User: The target is the ATP-cone domain of the transcriptional repressor NrdR from Gloeobacter violaceus, and the binder is a nanobody.

Target sequence: TVVIKRNGRREAFDRSKVLRGVMIACEKTDVPAELIEQLVDDLQAELQQRSSREVTSAEIGEMVLALLKPLNEVAYVRFASVYRKFKGVAD

Starting nanobody: EVQLVESGGGLVQPGGSLRLSCAASGFKFEYYQMGWFRQAPGQEREFVALIRVLRDIADYSDSAKGRFTISRDNAKNTVYLQMNSLKPEDTGVYFCAARKVRKTGFSPSDFAYWGQGTQVTVSS

In silico complex, binder last:
Amino acid sequence: TVVIKRNGRREAFDRSKVLRGVMIACEKTDVPAELIEQLVDDLQAELQQRSSREVTSAEIGEMVLALLKPLNEVAYVRFASVYRKFKGVAD
Amino acid sequence: EVQLVESGGGLVQPGGSLRLSCAASGFKFEYYQMGWFRQAPGQEREFVALIRVLRDIADYSDSAKGRFTISRDNAKNTVYLQMNSLKPEDTGVYFCAARKVRKTGFSPSDFAYWGQGTQVTVSS
Repeated sequence: TVVIKRNGRREAFDRSKVLRGVMIACEKTDVPAELIEQLVDDLQAELQQRSSREVTSAEIGEMVLALLKPLNEVAYVRFASVYRKFKGVAD
Repeated sequence: EVQLVESGGGLVQPGGSLRLSCAASGFKFEYYQMGWFRQAPGQEREFVALIRVLRDIADYSDSAKGRFTISRDNAKNTVYLQMNSLKPEDTGVYFCAARKVRKTGFSPSDFAYWGQGTQVTVSS
């Protein structure tokens, strides 16, 4: 799967990068490490099921947010604040 | 203290329907996979259905596929089993069970918490 960054650059999907970002959002929360790993695995599996091999980094961010929201509100807000802060949604 | 409390069992004729509920407390419900097992007299507990934590993905035994639907409501800490087209061979005690996310088997040993069970009887 190829990720199209905001600047137009293309790179391979990097599971470790997504995992680190979710781990940071979940710091000092009660979210188990196993569930963080499962979230990233589920995201990767969904990307592999798509007919298109291309996804934007924005789409990946929204997928992470959708999975975090029902799981842990603090982690969701932390991830959203970094990801969406510059879109004026935080209000 | 962890508790899983099943309800909704009863007597029903073949072809009928029942909806089981399992109310959970004492643990973070939304972090656990929830399942249903059943046990007929003289038999071992057998897997019926599992609902995962993320993405509402469900697994079913061959006998349950197409007839039973598992669902969960994290706001109410409750898991449900909708049973349609019931057959006499569905008779047994139905148990609610909970397991951690990374468990991959469907045997009773993969589940950490258990309810006391609710009786389902399907007969004329």

What is the site like?

Advisor: It is mostly helical, with a leucine-rich patch (target L35, L39, L67, L71) among acidic residues (target D30, E34, D42, E46). Numbering is sequential along each chain, without an antibody scheme. All structures and binding effects here are computed predictions, not experimental measurements.

User: Binder R55, in CDR2, rests against target D42 and forms a salt bridge with E46. How does R55F alter recognition?

Advisor: Predicted recognition worsens, so the start remains the current lead. No reliable pose emerges, but phenylalanine cannot pair with an acid, which probably explains the loss.

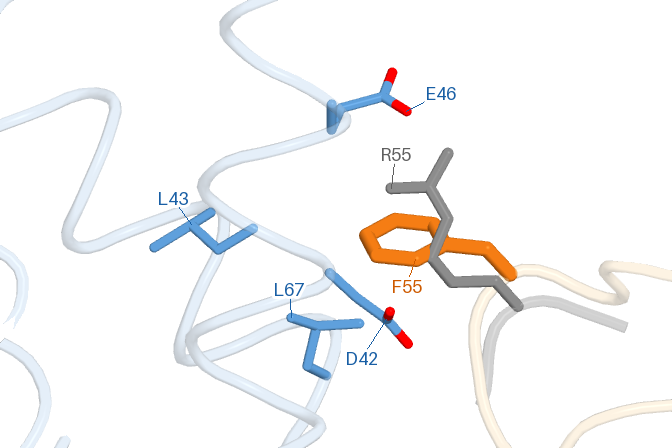
R55F is shown near target D42, L43, E46 and L67, with the old side chain gray, the new one orange and target residues blue. Each close-up shows one of several predicted models, with close polar atoms joined by dashes; only those that persist from model to model count as bonds in the text.

User: Binder V53 touches target L35, and binder R102 touches target E34. Do V53S and R102Y together improve binding?

Advisor: No, predicted binding is far worse, and the pose is uncertain. Losing either a nonpolar contact or a positive charge could be responsible.

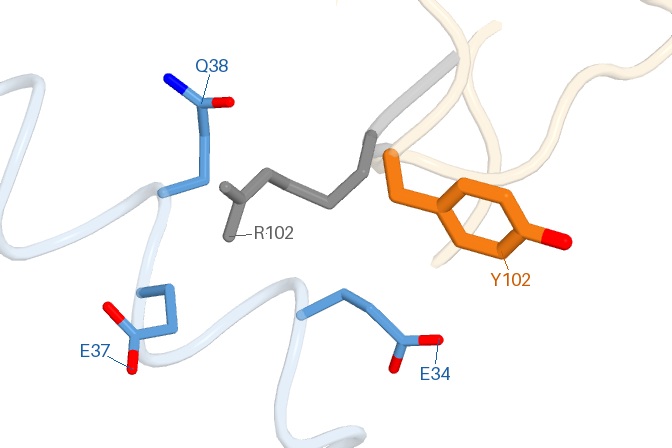
R102Y is overlaid on the earlier pose, near target E34, E37 and Q38.

User: In CDR1, K28 forms a salt bridge with target D30. Binder Y31 hydrogen-bonds to target D30 and N72 and lies against D30, V31, P32, L35 and L71. Tell me what K28T with Y31I does to affinity.

Advisor: It lowers predicted affinity sharply, leaving no dependable pose. Both swaps remove groups that engage target D30, but this round cannot separate their effects.

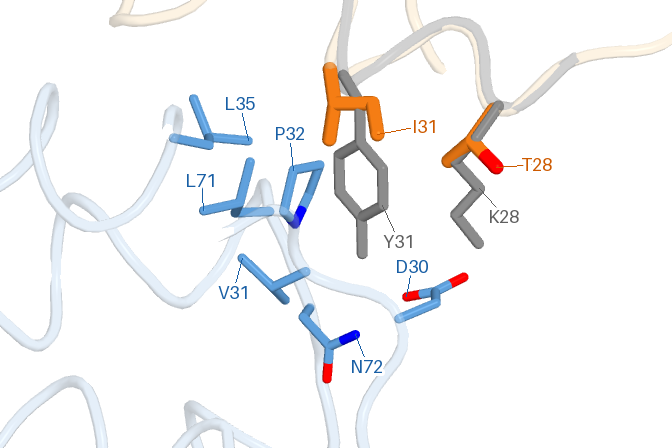
Y31I and K28T are overlaid on the earlier pose, near target D30, P32 and N72.

User: Binder Q33, in CDR1, has no lasting target contact. Would you expect Q33D to loosen the hold?

Advisor: No, the modelled hold tightens, making this the current lead. D33 makes no lasting contact either, and binder V53 loses its contact with target L35, so the contacts don't explain the gain.

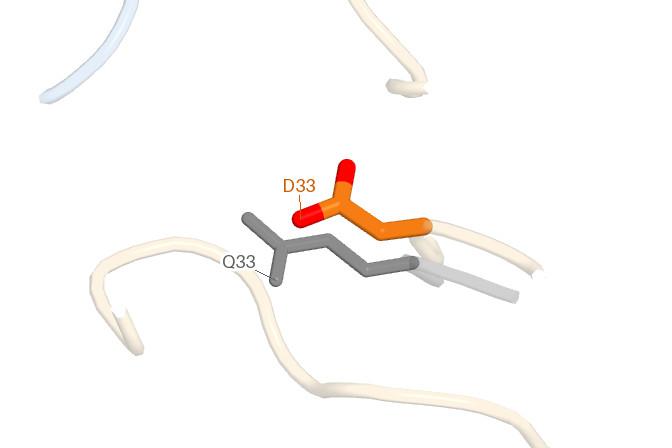
Q33D is shown, with no target residue close enough to draw.

User: Binder Y31 still hydrogen-bonds to target D30 and N72. How does Y31V alter recognition?

Advisor: Predicted recognition becomes much worse, with no clear pose. Valine presumably lacks the reach and hydroxyl needed to replace tyrosine.

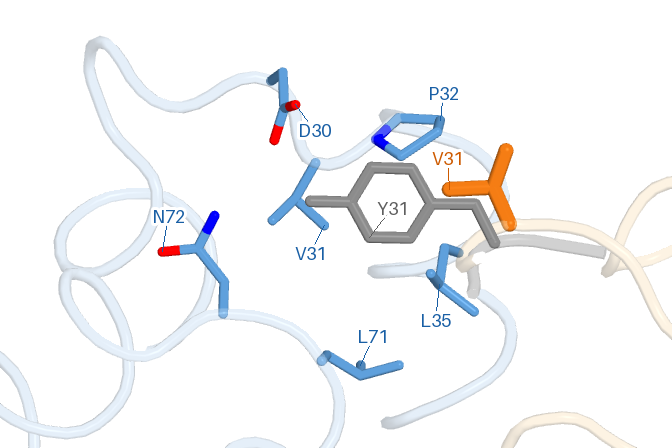
Y31V is overlaid on the earlier pose, near target D30, P32 and N72.

User: Binder E30, in CDR1, only grazes target L71. Does E30K improve binding?

Advisor: Yes, predicted binding rises greatly, and the swap joins Q33D in the current lead. K30 hydrogen-bonds to the backbone of target L71, and binder V53 regains target L35. Lysine can donate a hydrogen bond where glutamate cannot, and its charge probably suits this acidic site.

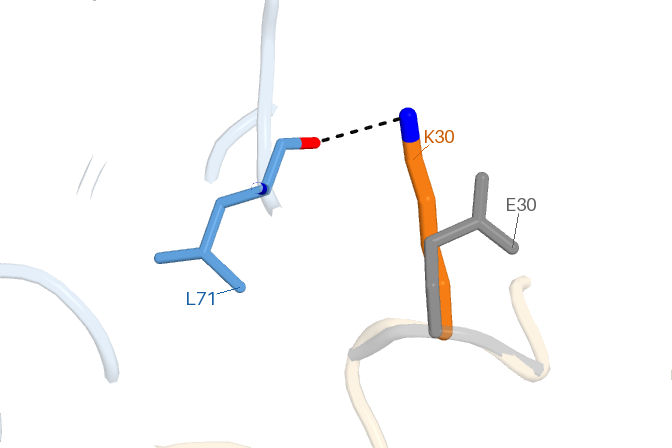
E30K is shown beside target L71.

User: Binder L54, in CDR2, nestles among target L35, Q38, L39 and L71, while binder Y31 spans target D30 and N72. What does Y31W with L54V do to affinity?

Advisor: Computed affinity drops steeply, and the binder cannot be placed reliably. Reshaping both side chains may spoil the fit around target L35 and L71.

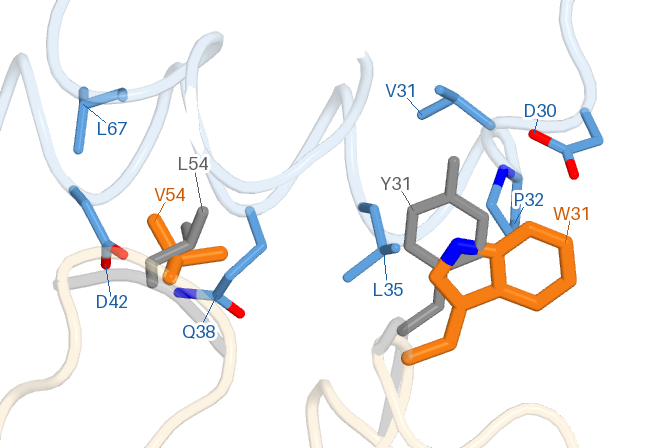
Y31W and L54V are shown near target D30, P32, L35 and Q38.

User: With K30 now present, binder Y31 bonds to target D30 and N72 and touches L71. Would Y31V loosen this version's hold?

Advisor: Yes, the predicted hold is again far weaker, with no settled pose. The neighbouring lysine apparently cannot compensate for the tyrosine.

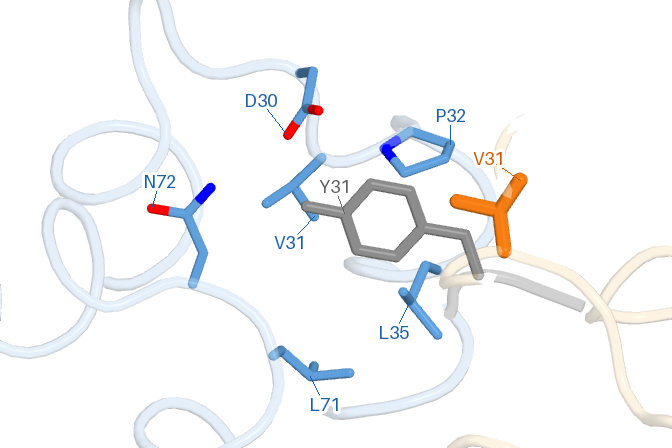
Y31V is superimposed on the earlier pose, near target D30, L71 and N72.

User: Binder K28 touches target D30 and pairs with its charge. How does K28S alter recognition?

Advisor: Predicted recognition is about the same, and the current lead keeps K28. Serine makes no lasting contact, while binder L54 picks up target D42. The salt bridge seems dispensable, perhaps because water competes for exposed charges.

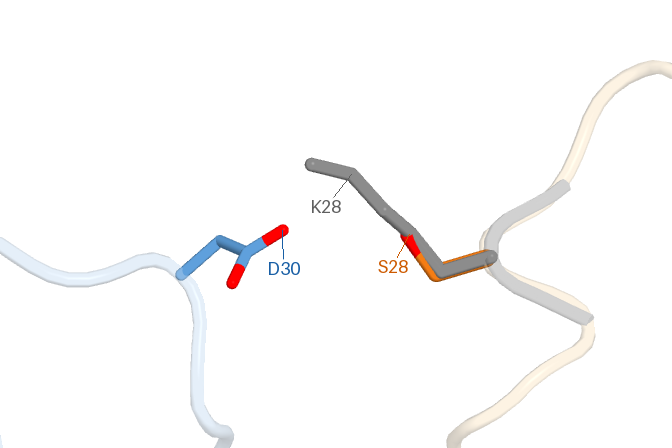
K28S is shown beside target D30.

User: Binder L54 sits against target L35, Q38, L39 and L71. Does L54V alone improve binding?

Advisor: No, modelled binding is far worse. V54 touches only target L67. Valine is also nonpolar, but is probably too short to fill the same space.

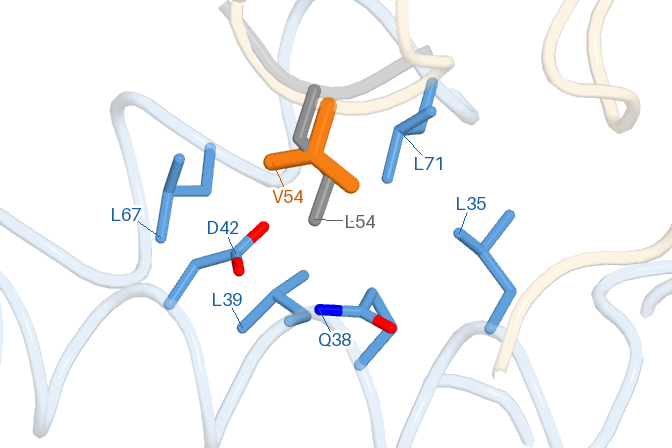
L54V is shown among target L35, Q38, L39, L67 and L71.

User: Binder Y31 bonds to target D30 and N72, and binder R55 pairs with target E46 and leans on L67. Tell me what Y31Q with R55L does to affinity.

Advisor: It lowers expected affinity greatly, and no trustworthy pose results. An aromatic ring and a charge disappear together, so either loss may contribute.

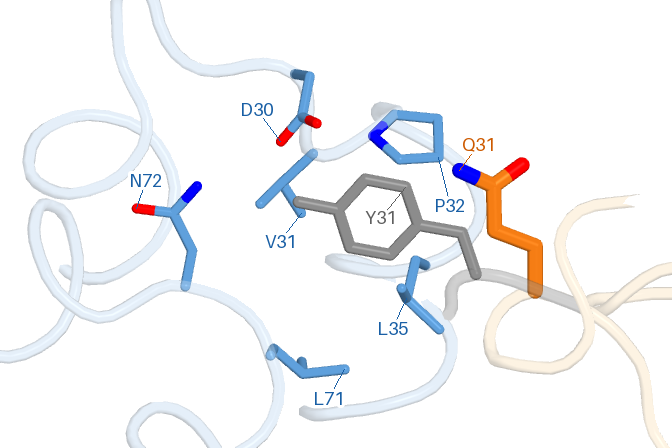
Y31Q is shown near target D30, P32, L35 and N72.

User: Would Y31A, removing the ring that lies along target D30, V31 and P32, loosen the hold?

Advisor: Yes, the predicted hold loosens. A31 touches only target P32. The salt bridge to target D30 passes from binder K28 to K30, and binder L54 trades target L35 for D42. This rearrangement may be why alanine costs less than valine.

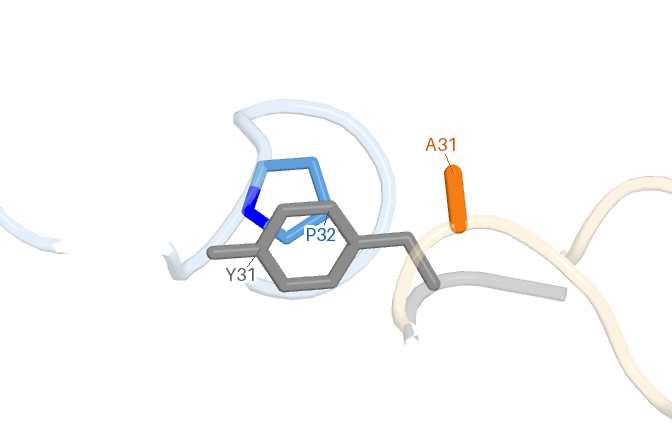
Y31A is shown beside target P32, with the old binder laid onto the new pose.

User: Binder K30 hydrogen-bonds to the backbone of target L71. How does K30F alter recognition?

Advisor: Computed recognition is far poorer, and the pose is unresolved. Phenylalanine offers neither a side-chain hydrogen bond nor a positive charge, which likely matters here.

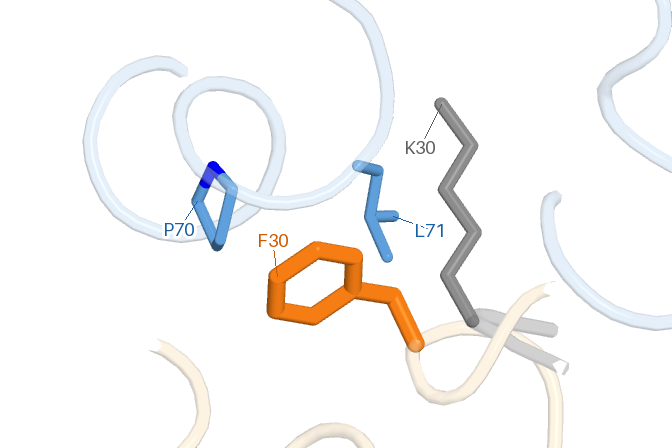
K30F is shown near target P70 and L71.

User: Neither I57 in CDR2 nor D110 in CDR3 consistently touches the target. Do I57R and D110E improve binding?

Advisor: Yes, predicted binding goes up, and both enter the current lead. Neither makes a stable contact, but binder L54 gains target D42, and binder R102 gains target E37. Added positive charge might help, though neither swap can be credited alone.

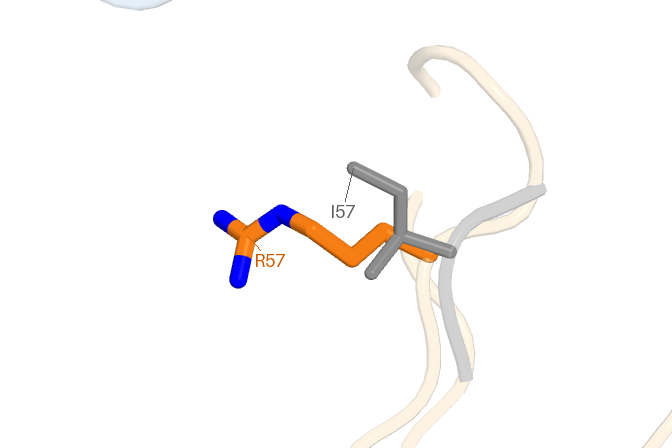
I57R is shown, with no target residue near enough to draw.

User: Binder Y31 retains its bonds to target D30 and N72 and its packing from D30 to L71. What does Y31L do to affinity?

Advisor: Predicted affinity falls sharply. L31 touches only target D30, while binder R102 gains a salt bridge to target E37 and loses its backbone hydrogen bond to Q38. Nonpolar bulk alone seems a poor substitute for a flat, hydrogen-bonding ring.

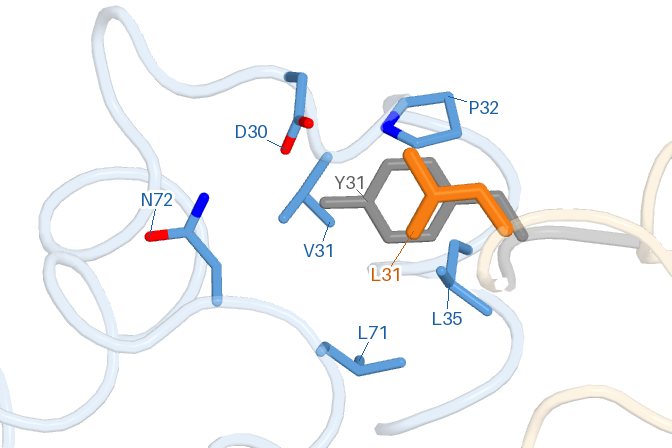
Y31L is shown near target D30, P32, L35 and L71.

User: Would Y31W alone, replacing that same partner of target D30 and N72, loosen the hold?

Advisor: Yes, the modelled hold loosens. W31 keeps the tyrosine's packing partners and hydrogen-bonds to the backbone of target D30, but loses target N72. Binder L54 also loses target D42. A larger ring apparently preserves the packing without reproducing tyrosine's polar contacts.

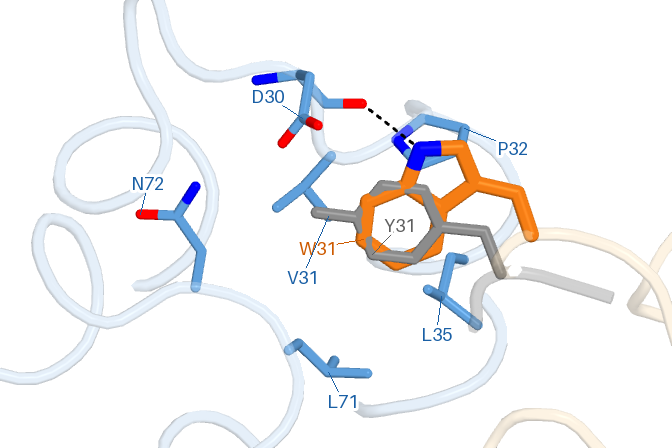
Y31W is shown near target D30, P32, L71 and N72.

User: Binder V53 touches target L35, and binder V101, in CDR3, touches target E34 and L35. How do V53W and V101Y alter recognition?

Advisor: Predicted recognition worsens greatly, with no convincing pose. Large rings may crowd the helix around target L35, though either swap could be responsible.

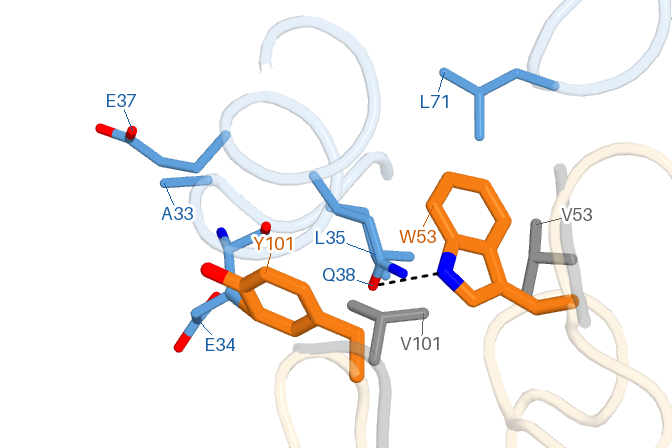
V101Y and V53W are shown near target E34, L35 and Q38.

User: Which design ranks best overall?

Advisor: The one carrying E30K, Q33D, I57R and D110E. It is predicted to bind far better than the start, with a confidently modelled interface.

Its sequence: EVQLVESGGGLVQPGGSLRLSCAASGFKFKYYDMGWFRQAPGQEREFVALIRVLRDRADYSDSAKGRFTISRDNAKNTVYLQMNSLKPEDTGVYFCAARKVRKTGFSPSEFAYWGQGTQVTVSS

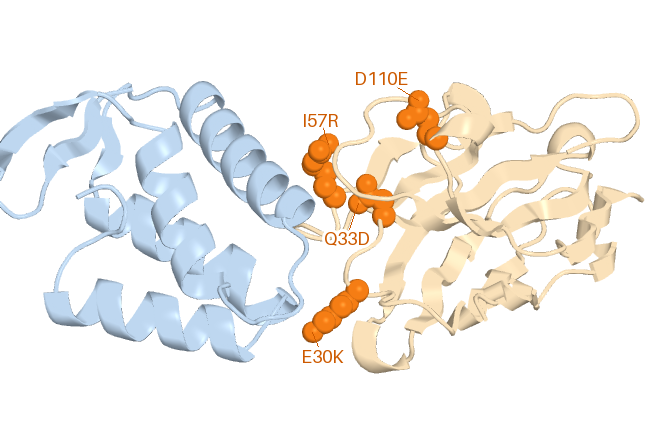
The whole final complex is shown with the target pale blue, the binder pale orange and the side chains that differ from the start as orange spheres.

User: What does this target want from a binder?

Advisor: The predictions favor a closely fitted core with positive charges around it. Binder Y31 and L54 carry that core. Position 31 does best with tyrosine, which covers target P32, L35 and L71 while hydrogen-bonding to D30 and N72. Position 54 favors leucine's reach into the target's leucine patch.

Around them, the predictions favor binder K30 against the backbone of target L71, and binder R55 against target E46. Binder R102 pairs with target E34 and D41 in the best design, despite lying near the like charge of target R15, and binder V53 and V101 touch target L35. The individual worth of R102, V53 and V101 is untested. Binder D33 and the R57/E110 pair are favored without steady contact, while position 28 tolerates serine.

The predictions argue against replacing binder Y31, shortening L54, putting phenylalanine at 30 or 55, combining V53S with R102Y, or placing large rings at both 53 and 101.